# Fitting a small β-sheet to a DRTGG domain

How do you cover an exposed greasy patch without stranding the polar groups mixed into it? On this DRTGG domain-containing protein from Eubacteriales, helices present methionine, leucine, alanine and tyrosine right beside serine, aspartate and glutamine, with an acidic tail nearby. The starting minibinder has 64 residues and approaches them with a helix and four strands.

Target sequence: MLVSEIMKTVNATLLTKDLPGQRDISHAFSADMMSDVLAYADSHMLLITGLSNPQTIRTAEMLDISCVLYVRGKKPDELSLAMAKRNGITVLCSNLSMFDACGLLYQAGIRGGIINNGE

Starting binder: SRALRERLIEQAAERAIVVFQIGDEVVAIAQVRDRKGNRWKVVLDMYYDGGRLVIYRADVVRQN

Folding the sequences together gives this model.
Amino acid sequence: MLVSEIMKTVNATLLTKDLPGQRDISHAFSADMMSDVLAYADSHMLLITGLSNPQTIRTAEMLDISCVLYVRGKKPDELSLAMAKRNGITVLCSNLSMFDACGLLYQAGIRGGIINNGE
Amino acid sequence: SRALRERLIEQAAERAIVVFQIGDEVVAIAQVRDRKGNRWKVVLDMYYDGGRLVIYRADVVRQN
């Protein structure tokens, strides 16, 4: 899905309007615990989260994630948004719950992928 | 195997990079290798207890 299609699907606002181009996204990871994101998400995934503190963009930067969707009407602080822009990270926000955003994106063809846990 | 997991966690604890800290809680990450050369990502959830970091959760994820 292109970013514009995601925005329509989950009624999102684009917070990084000055970034170039559309991204094509097929997978997502949703969590509010950034240690889980660090362990199981991948750079090609959409990160879906309601955690609006600085951990989220720091985690996205560490994993080279290029697109973040905030849910529950959450937004990054100004410093995190500036970091996202510097690193080419597209930031979206939606008023939907995490469950509804995930459900609508799944119906549109987004998948979570397979977790390979060596435990 | 539990033995492999323990070795990977021990290796990670020596070389992990702190990703962030909130209060007494610390999250760190390392990439480590097993004896066969397979790559593993280890994410450590830690907590300061009396000035010492204590691991209370580890996620051990094969990369290759």

All structures and effects on binding here come from computational prediction, and none has been measured. Replacements are always in the binder, and each variant is built on and compared with the best design so far.

## Around target Tyr40 and Gln55

Val61→Phe is computed to be strongly negative for binding. The binder's valine, on the fourth strand, rests against target Ala39 and Tyr40. With phenylalanine the model finds no reliable placement for the binder, so there are no new contacts to inspect. The ring may be too large for a spot that a short, branched side chain already fills.

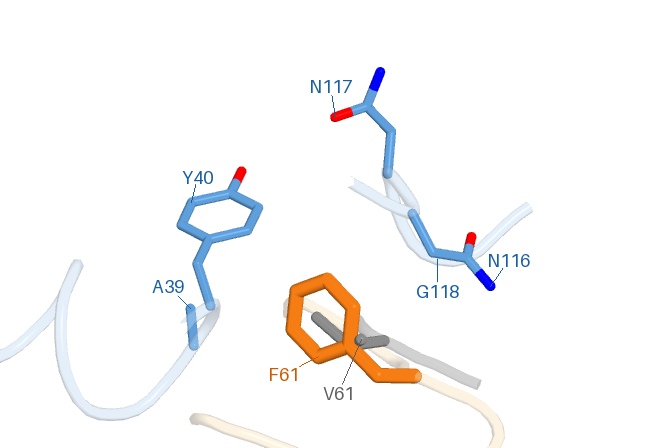
Val61→Phe near target Ala39, Tyr40 and Asn116 to Gly118, with the old side chain gray, the new one orange and target residues blue. Throughout, dashed lines are the polar contacts of just the one model drawn; the description keeps to bonds found in a majority of the models.

Ile22→Gln is expected to leave binding about as it is. On the first strand, isoleucine leans on target Gln55, whereas glutamine hydrogen-bonds to it, and elsewhere binder Arg62 gains a backbone hydrogen bond with target Asn116. A glutamine offers both methylenes and an amide, which may be why either partner serves. Ile22 stays.

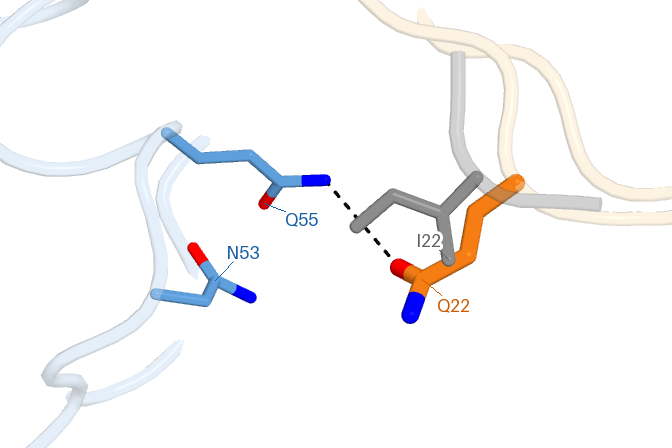
Ile22→Gln beside target Asn53 and Gln55.

The Phe20→Tyr variant is predicted to bind much like the best design so far. Both rings lie against target Met34 and Gln55, and the added hydroxyl finds no hydrogen-bond partner on the target. The ring seems to do the work, and phenylalanine is kept.

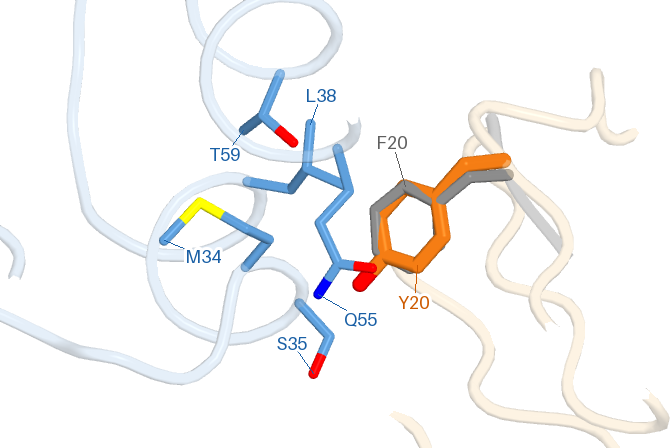
Phe20→Tyr among target Met34, Ser35, Leu38, Gln55 and Thr59.

## The third strand against the Ser35 helix

When Lys41→Asn is introduced, predicted binding is greatly weakened. The binder's lysine lies across target Ala39 and donates a hydrogen bond to the backbone of target Leu38. This is the end of a helix, where free carbonyls welcome a positive charge. Asparagine is neutral and probably too short to reach them, although the variant yields no trustworthy complex in which to check. Lysine stays.

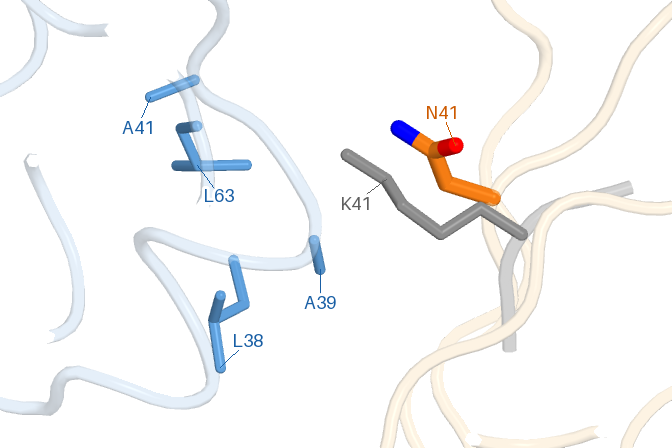
Lys41→Asn near target Leu38, Ala39, Ala41 and Leu63.

The Asp45→Asn change increases the binder's predicted affinity. Both side chains hydrogen-bond to target Ser35, while binder Ile29 now meets target Met62 and binder Arg57 leaves target Met33. Since acid and amide have nearly the same shape, I suspect the benefit is in shedding a negative charge, which is costly to bury and sits next to a helix carrying target Asp36. This becomes the best design so far.

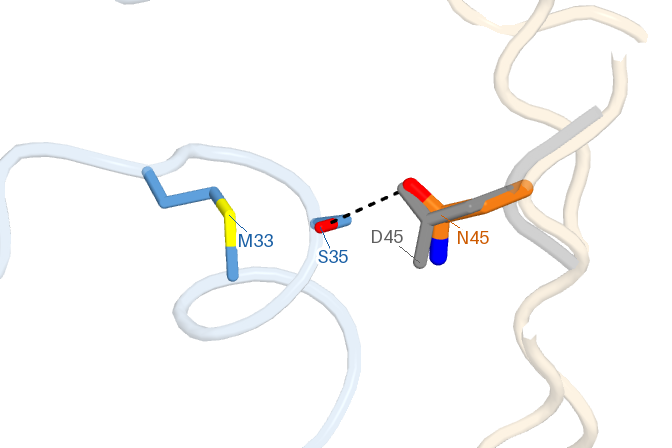
Asp45→Asn beside target Met33 and Ser35.

With Asn45→Trp, the modelled complex seems more tightly bound again. The hydrogen bond to target Ser35 gives way to an indole lying against that serine and target Leu38. The binder also settles differently: its Val27 and Val43 lose target Ser35, its Ile29 loses target Met62, and its Ser1 and Arg5 hydrogen-bond to target Glu119. Both neutral residues thus outdo aspartate, with the larger one perhaps profiting from extra buried surface. Trp45 is carried forward.

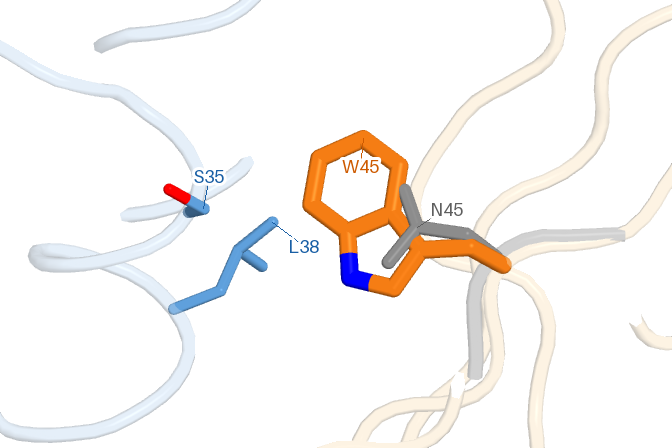
Asn45→Trp at target Ser35 and Leu38, with the old binder laid onto the new pose.

## The fourth strand, the helix and the target's tail

Asp59→Trp comes out of the computation as strongly negative for binding. In the current pose the binder's aspartate only grazes target Ser35 and Ala39. Tryptophan covers target Ala39, Tyr40 and Gly118 and hydrogen-bonds to the alanine's backbone, which looks attractive locally. But although binder Val18 and Phe20 pick up contacts, binder Ser1, Val19 and Ile22 let go of target Glu119, Thr59 and Gln55, respectively. Making room for the ring may disturb the fit elsewhere, and the replacement is dropped.

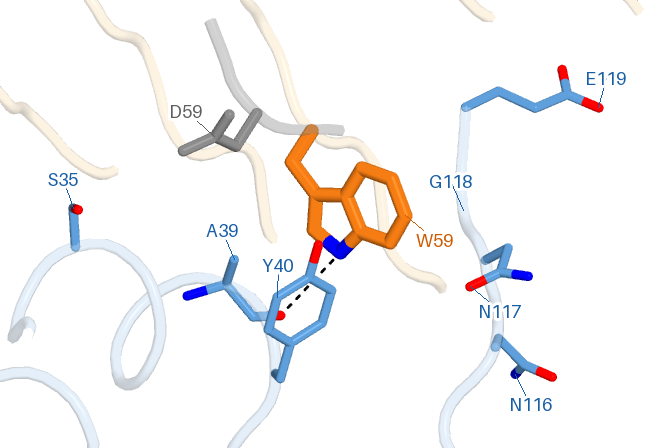
Asp59→Trp among target Ser35, Ala39, Tyr40 and Asn116 to Glu119.

Glu25→Leu/Arg35→Glu/Asp59→Trp is expected to weaken binding severely. Binder positions 25 and 35 make no lasting contact with the target before or after. Trp59 again lies on target Ala39 and Tyr40, while the hydrogen bonds to target Glu119 and the contact between binder Val19 and target Thr59 disappear. The tryptophan is a plausible cause, given its showing alone, but the other replacements are not tested separately. None is kept.

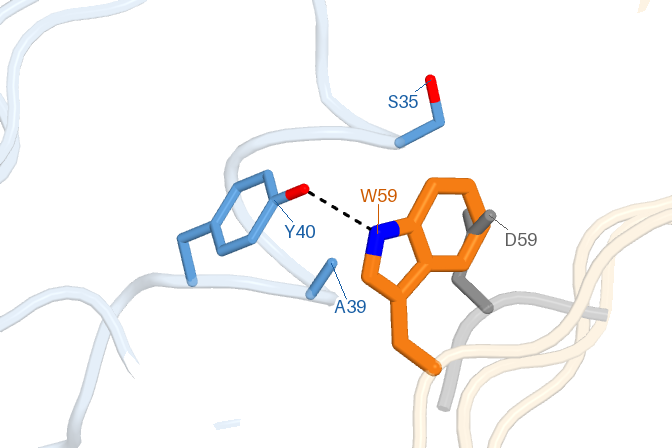
Asp59→Trp in the triple variant, beside target Ser35, Ala39 and Tyr40.

The Ser1→Gly variant is predicted to be a far weaker binder than the best design so far. The binder's serine hydrogen-bonds to target Glu119 through its backbone, which glycine could also do, yet the model can no longer place the binder with confidence. Glycine might loosen the start of the helix, but the contacts do not explain so large an effect. Serine stays.

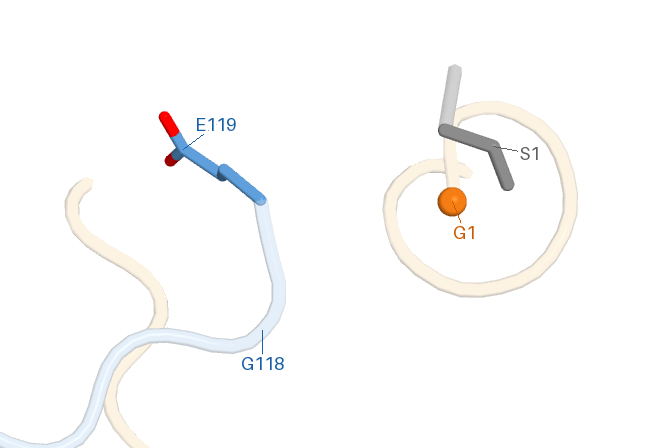
Ser1→Gly near target Gly118 and Glu119.

When Trp40→Tyr is introduced, computed binding is essentially unchanged. The binder's tryptophan touches target Gly118 and Glu119, while tyrosine has no persistent partner, and binder Ser1 and Arg5 lose their hold on Glu119 too. That so much can go at no clear cost suggests that these tail contacts contribute little. Trp40 is retained.

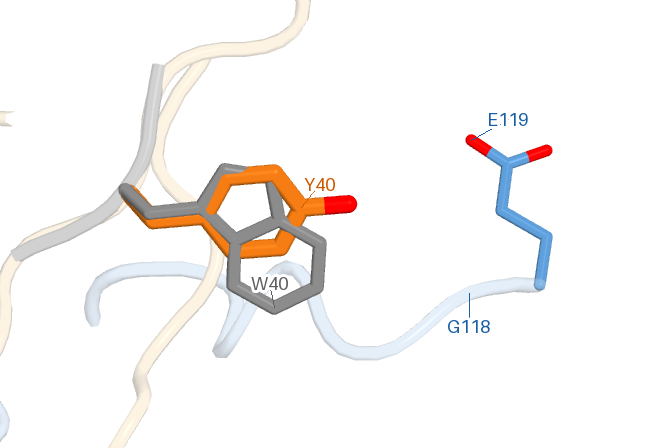
Trp40→Tyr beside target Gly118 and Glu119.

The Ala3→Glu change does not appreciably alter predicted affinity. Neither residue at this position in the binder's helix has a steady contact with the target, so the new charge presumably sits in solvent. Ala3 remains.

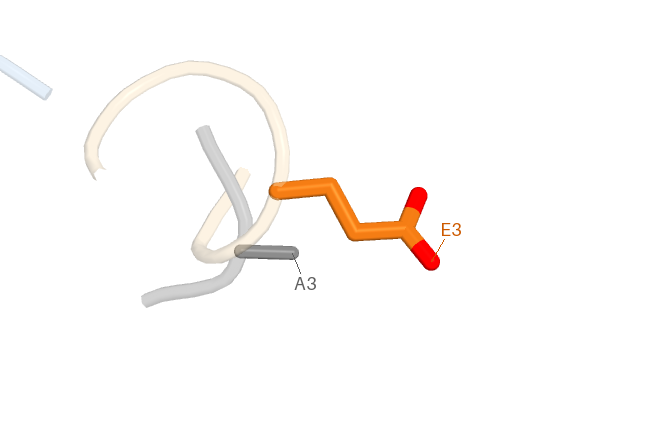
Ala3→Glu, with no target residue close enough to be drawn.

## Across the face of the sheet

With Lys41→Arg/Trp45→Asn/Asp59→Trp, the modelled complex seems more tightly bound. The lysine had been hydrogen-bonding to the backbone of target Leu38, Ala39 and Ala41. Arginine keeps the bonds to Leu38 and Ala41, still lies across Ala39, and adds a salt bridge to target Asp42. Binder Asn45 recovers its hydrogen bond to target Ser35. Trp59 now spreads over target Met33, Ser35, Ala39 and Tyr40 and hydrogen-bonds to target Asp36. Binder Ile29 and Val43 gain packing, while binder Ile17, Val19 and Phe20 give some up.

Why is Trp59 accepted here? Both earlier variants carrying it also had Trp45, and two indoles may compete for room around target Ser35. That is an inference: Arg41 arrives at the same time, and no replacement can take the credit alone. All three are carried forward.

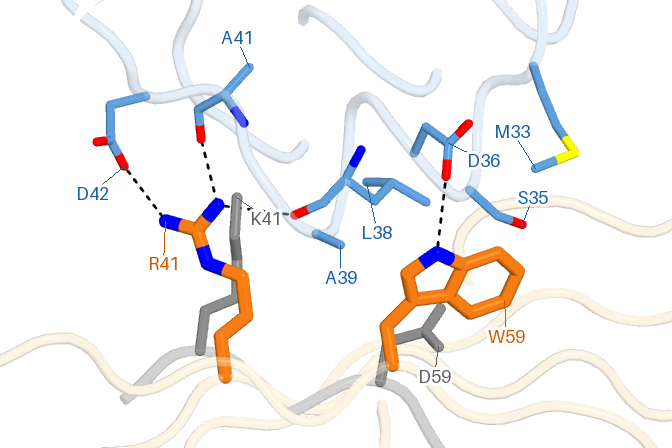
Lys41→Arg and Asp59→Trp along target Met33, Ser35, Asp36, Leu38, Ala39, Ala41 and Asp42.

Val27→Arg is computed to be strongly negative for binding. The binder's valine, on the second strand, only brushes target Ser35 and Leu38, but light contact need not mean spare room. The variant has no dependable bound structure, possibly because a long, charged side chain would be trapped between the sheet and the target helix. Valine stays.

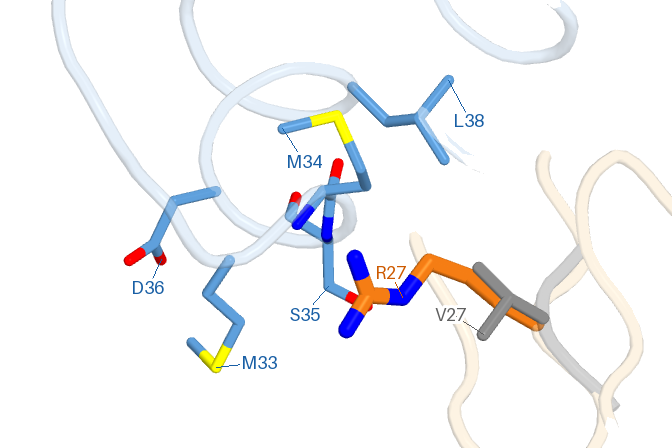
Val27→Arg near target Met33 to Asp36 and Leu38, with the variant laid onto the earlier design's pose.

Trp59→Ile is expected to weaken binding. Isoleucine still touches target Ser35, Ala39 and Tyr40, but it misses target Met33 and cannot hydrogen-bond to target Asp36, which pairs with binder Arg57 instead. The hydrogen bonds from binder Asn45 to target Ser35 and from binder Arg5 to target Glu119 also go. This single replacement supports a real role for the indole in this setting, probably through both its breadth and its NH. Trp59 stays.

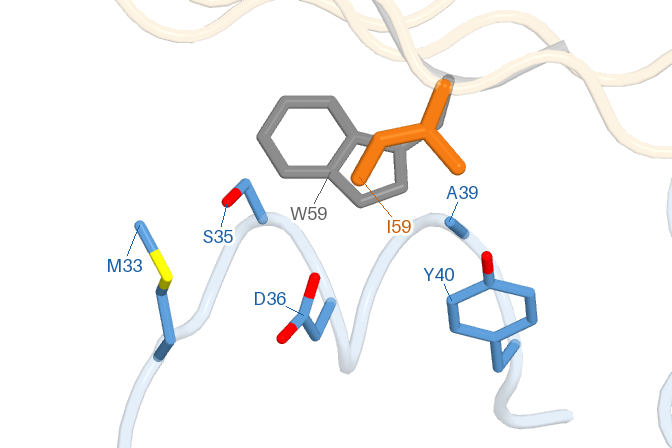
Trp59→Ile among target Met33, Ser35, Asp36, Ala39 and Tyr40.

The Arg5→Tyr/Val19→Leu/Ile29→Trp variant is predicted to be a much weaker binder. Beforehand, binder Arg5 holds target Glu119, binder Val19 and Ile29 both nestle against target Leu38 and Met62, and the backbone of Val19 hydrogen-bonds to target Arg58. Afterwards no convincing complex emerges. Enlarging two residues over the same patch could overfill it, though the loss of arginine cannot be ruled out as a cause. The variant is set aside.

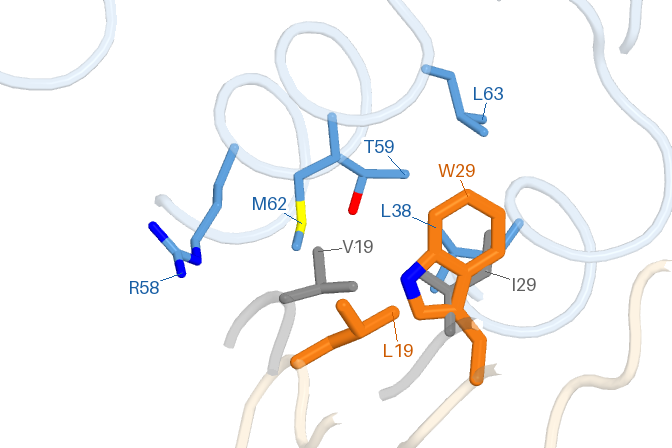
Val19→Leu and Ile29→Trp near target Leu38, Arg58, Thr59, Met62 and Leu63.

When Ile22→Thr/Ile29→Val/Trp59→Phe is introduced, predicted binding is greatly weakened. Threonine trades packing on target Gln55 for a hydrogen bond, and valine keeps target Met62 but loses target Leu38. Phenylalanine touches target Ser35, Asp36, Ala39 and Tyr40, without the contact to Met33 or the hydrogen bond to Asp36. As with Ile59, binder Arg57 pairs with that aspartate and binder Asn45 releases target Ser35. Several small losses may add up, but their shares cannot be separated, and none of these replacements is kept.

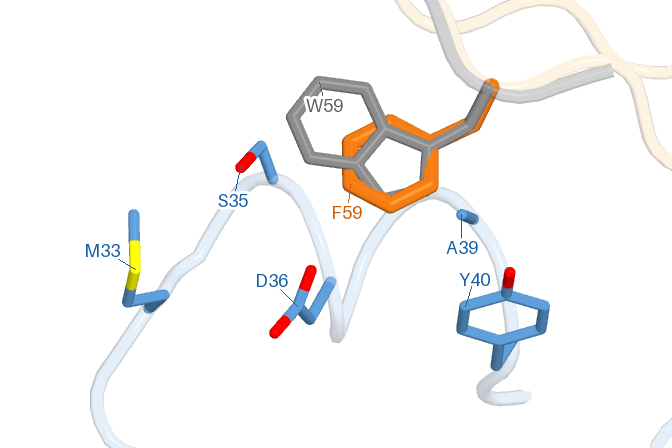
Trp59→Phe among target Met33, Ser35, Asp36, Ala39 and Tyr40.

## The interface as a whole

The best design overall differs from the start by Lys41→Arg/Asp45→Asn/Asp59→Trp. It is predicted to bind far better than the starting binder, and its interface is modelled with confidence.

Final binder: SRALRERLIEQAAERAIVVFQIGDEVVAIAQVRDRKGNRWRVVLNMYYDGGRLVIYRAWVVRQN

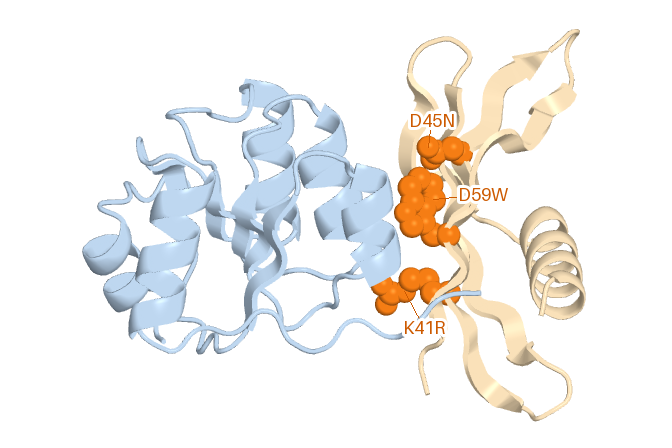
The final complex, with the target pale blue, the binder pale orange and the side chains that differ from the start as orange spheres.

For this target, the predictions favor a closely fitted nonpolar face with well-placed hydrogen-bond donors. Binder Val19, Ile29 and Val43 cover target Leu38 and its neighbors, an aromatic ring at binder position 20 meets target Met34, and a compact Val61 sits by target Tyr40. Binder position 41 does best with a long, positive side chain reaching the helix-end carbonyls, and position 45 with a neutral one at target Ser35. Tryptophan at binder position 59, spanning target Met33 to Tyr40 and bonding to Asp36, is favored in company with Arg41 and Asn45.

Binder positions 3, 22 and 40 tolerate the single replacements tried. The predictions argue against an acid at binder position 45, a short neutral residue at 41, arginine at 27, phenylalanine at 61 and, for unclear reasons, glycine at 1. They also disfavor tryptophans at both 45 and 59, so a large side chain is best judged together with its neighbors.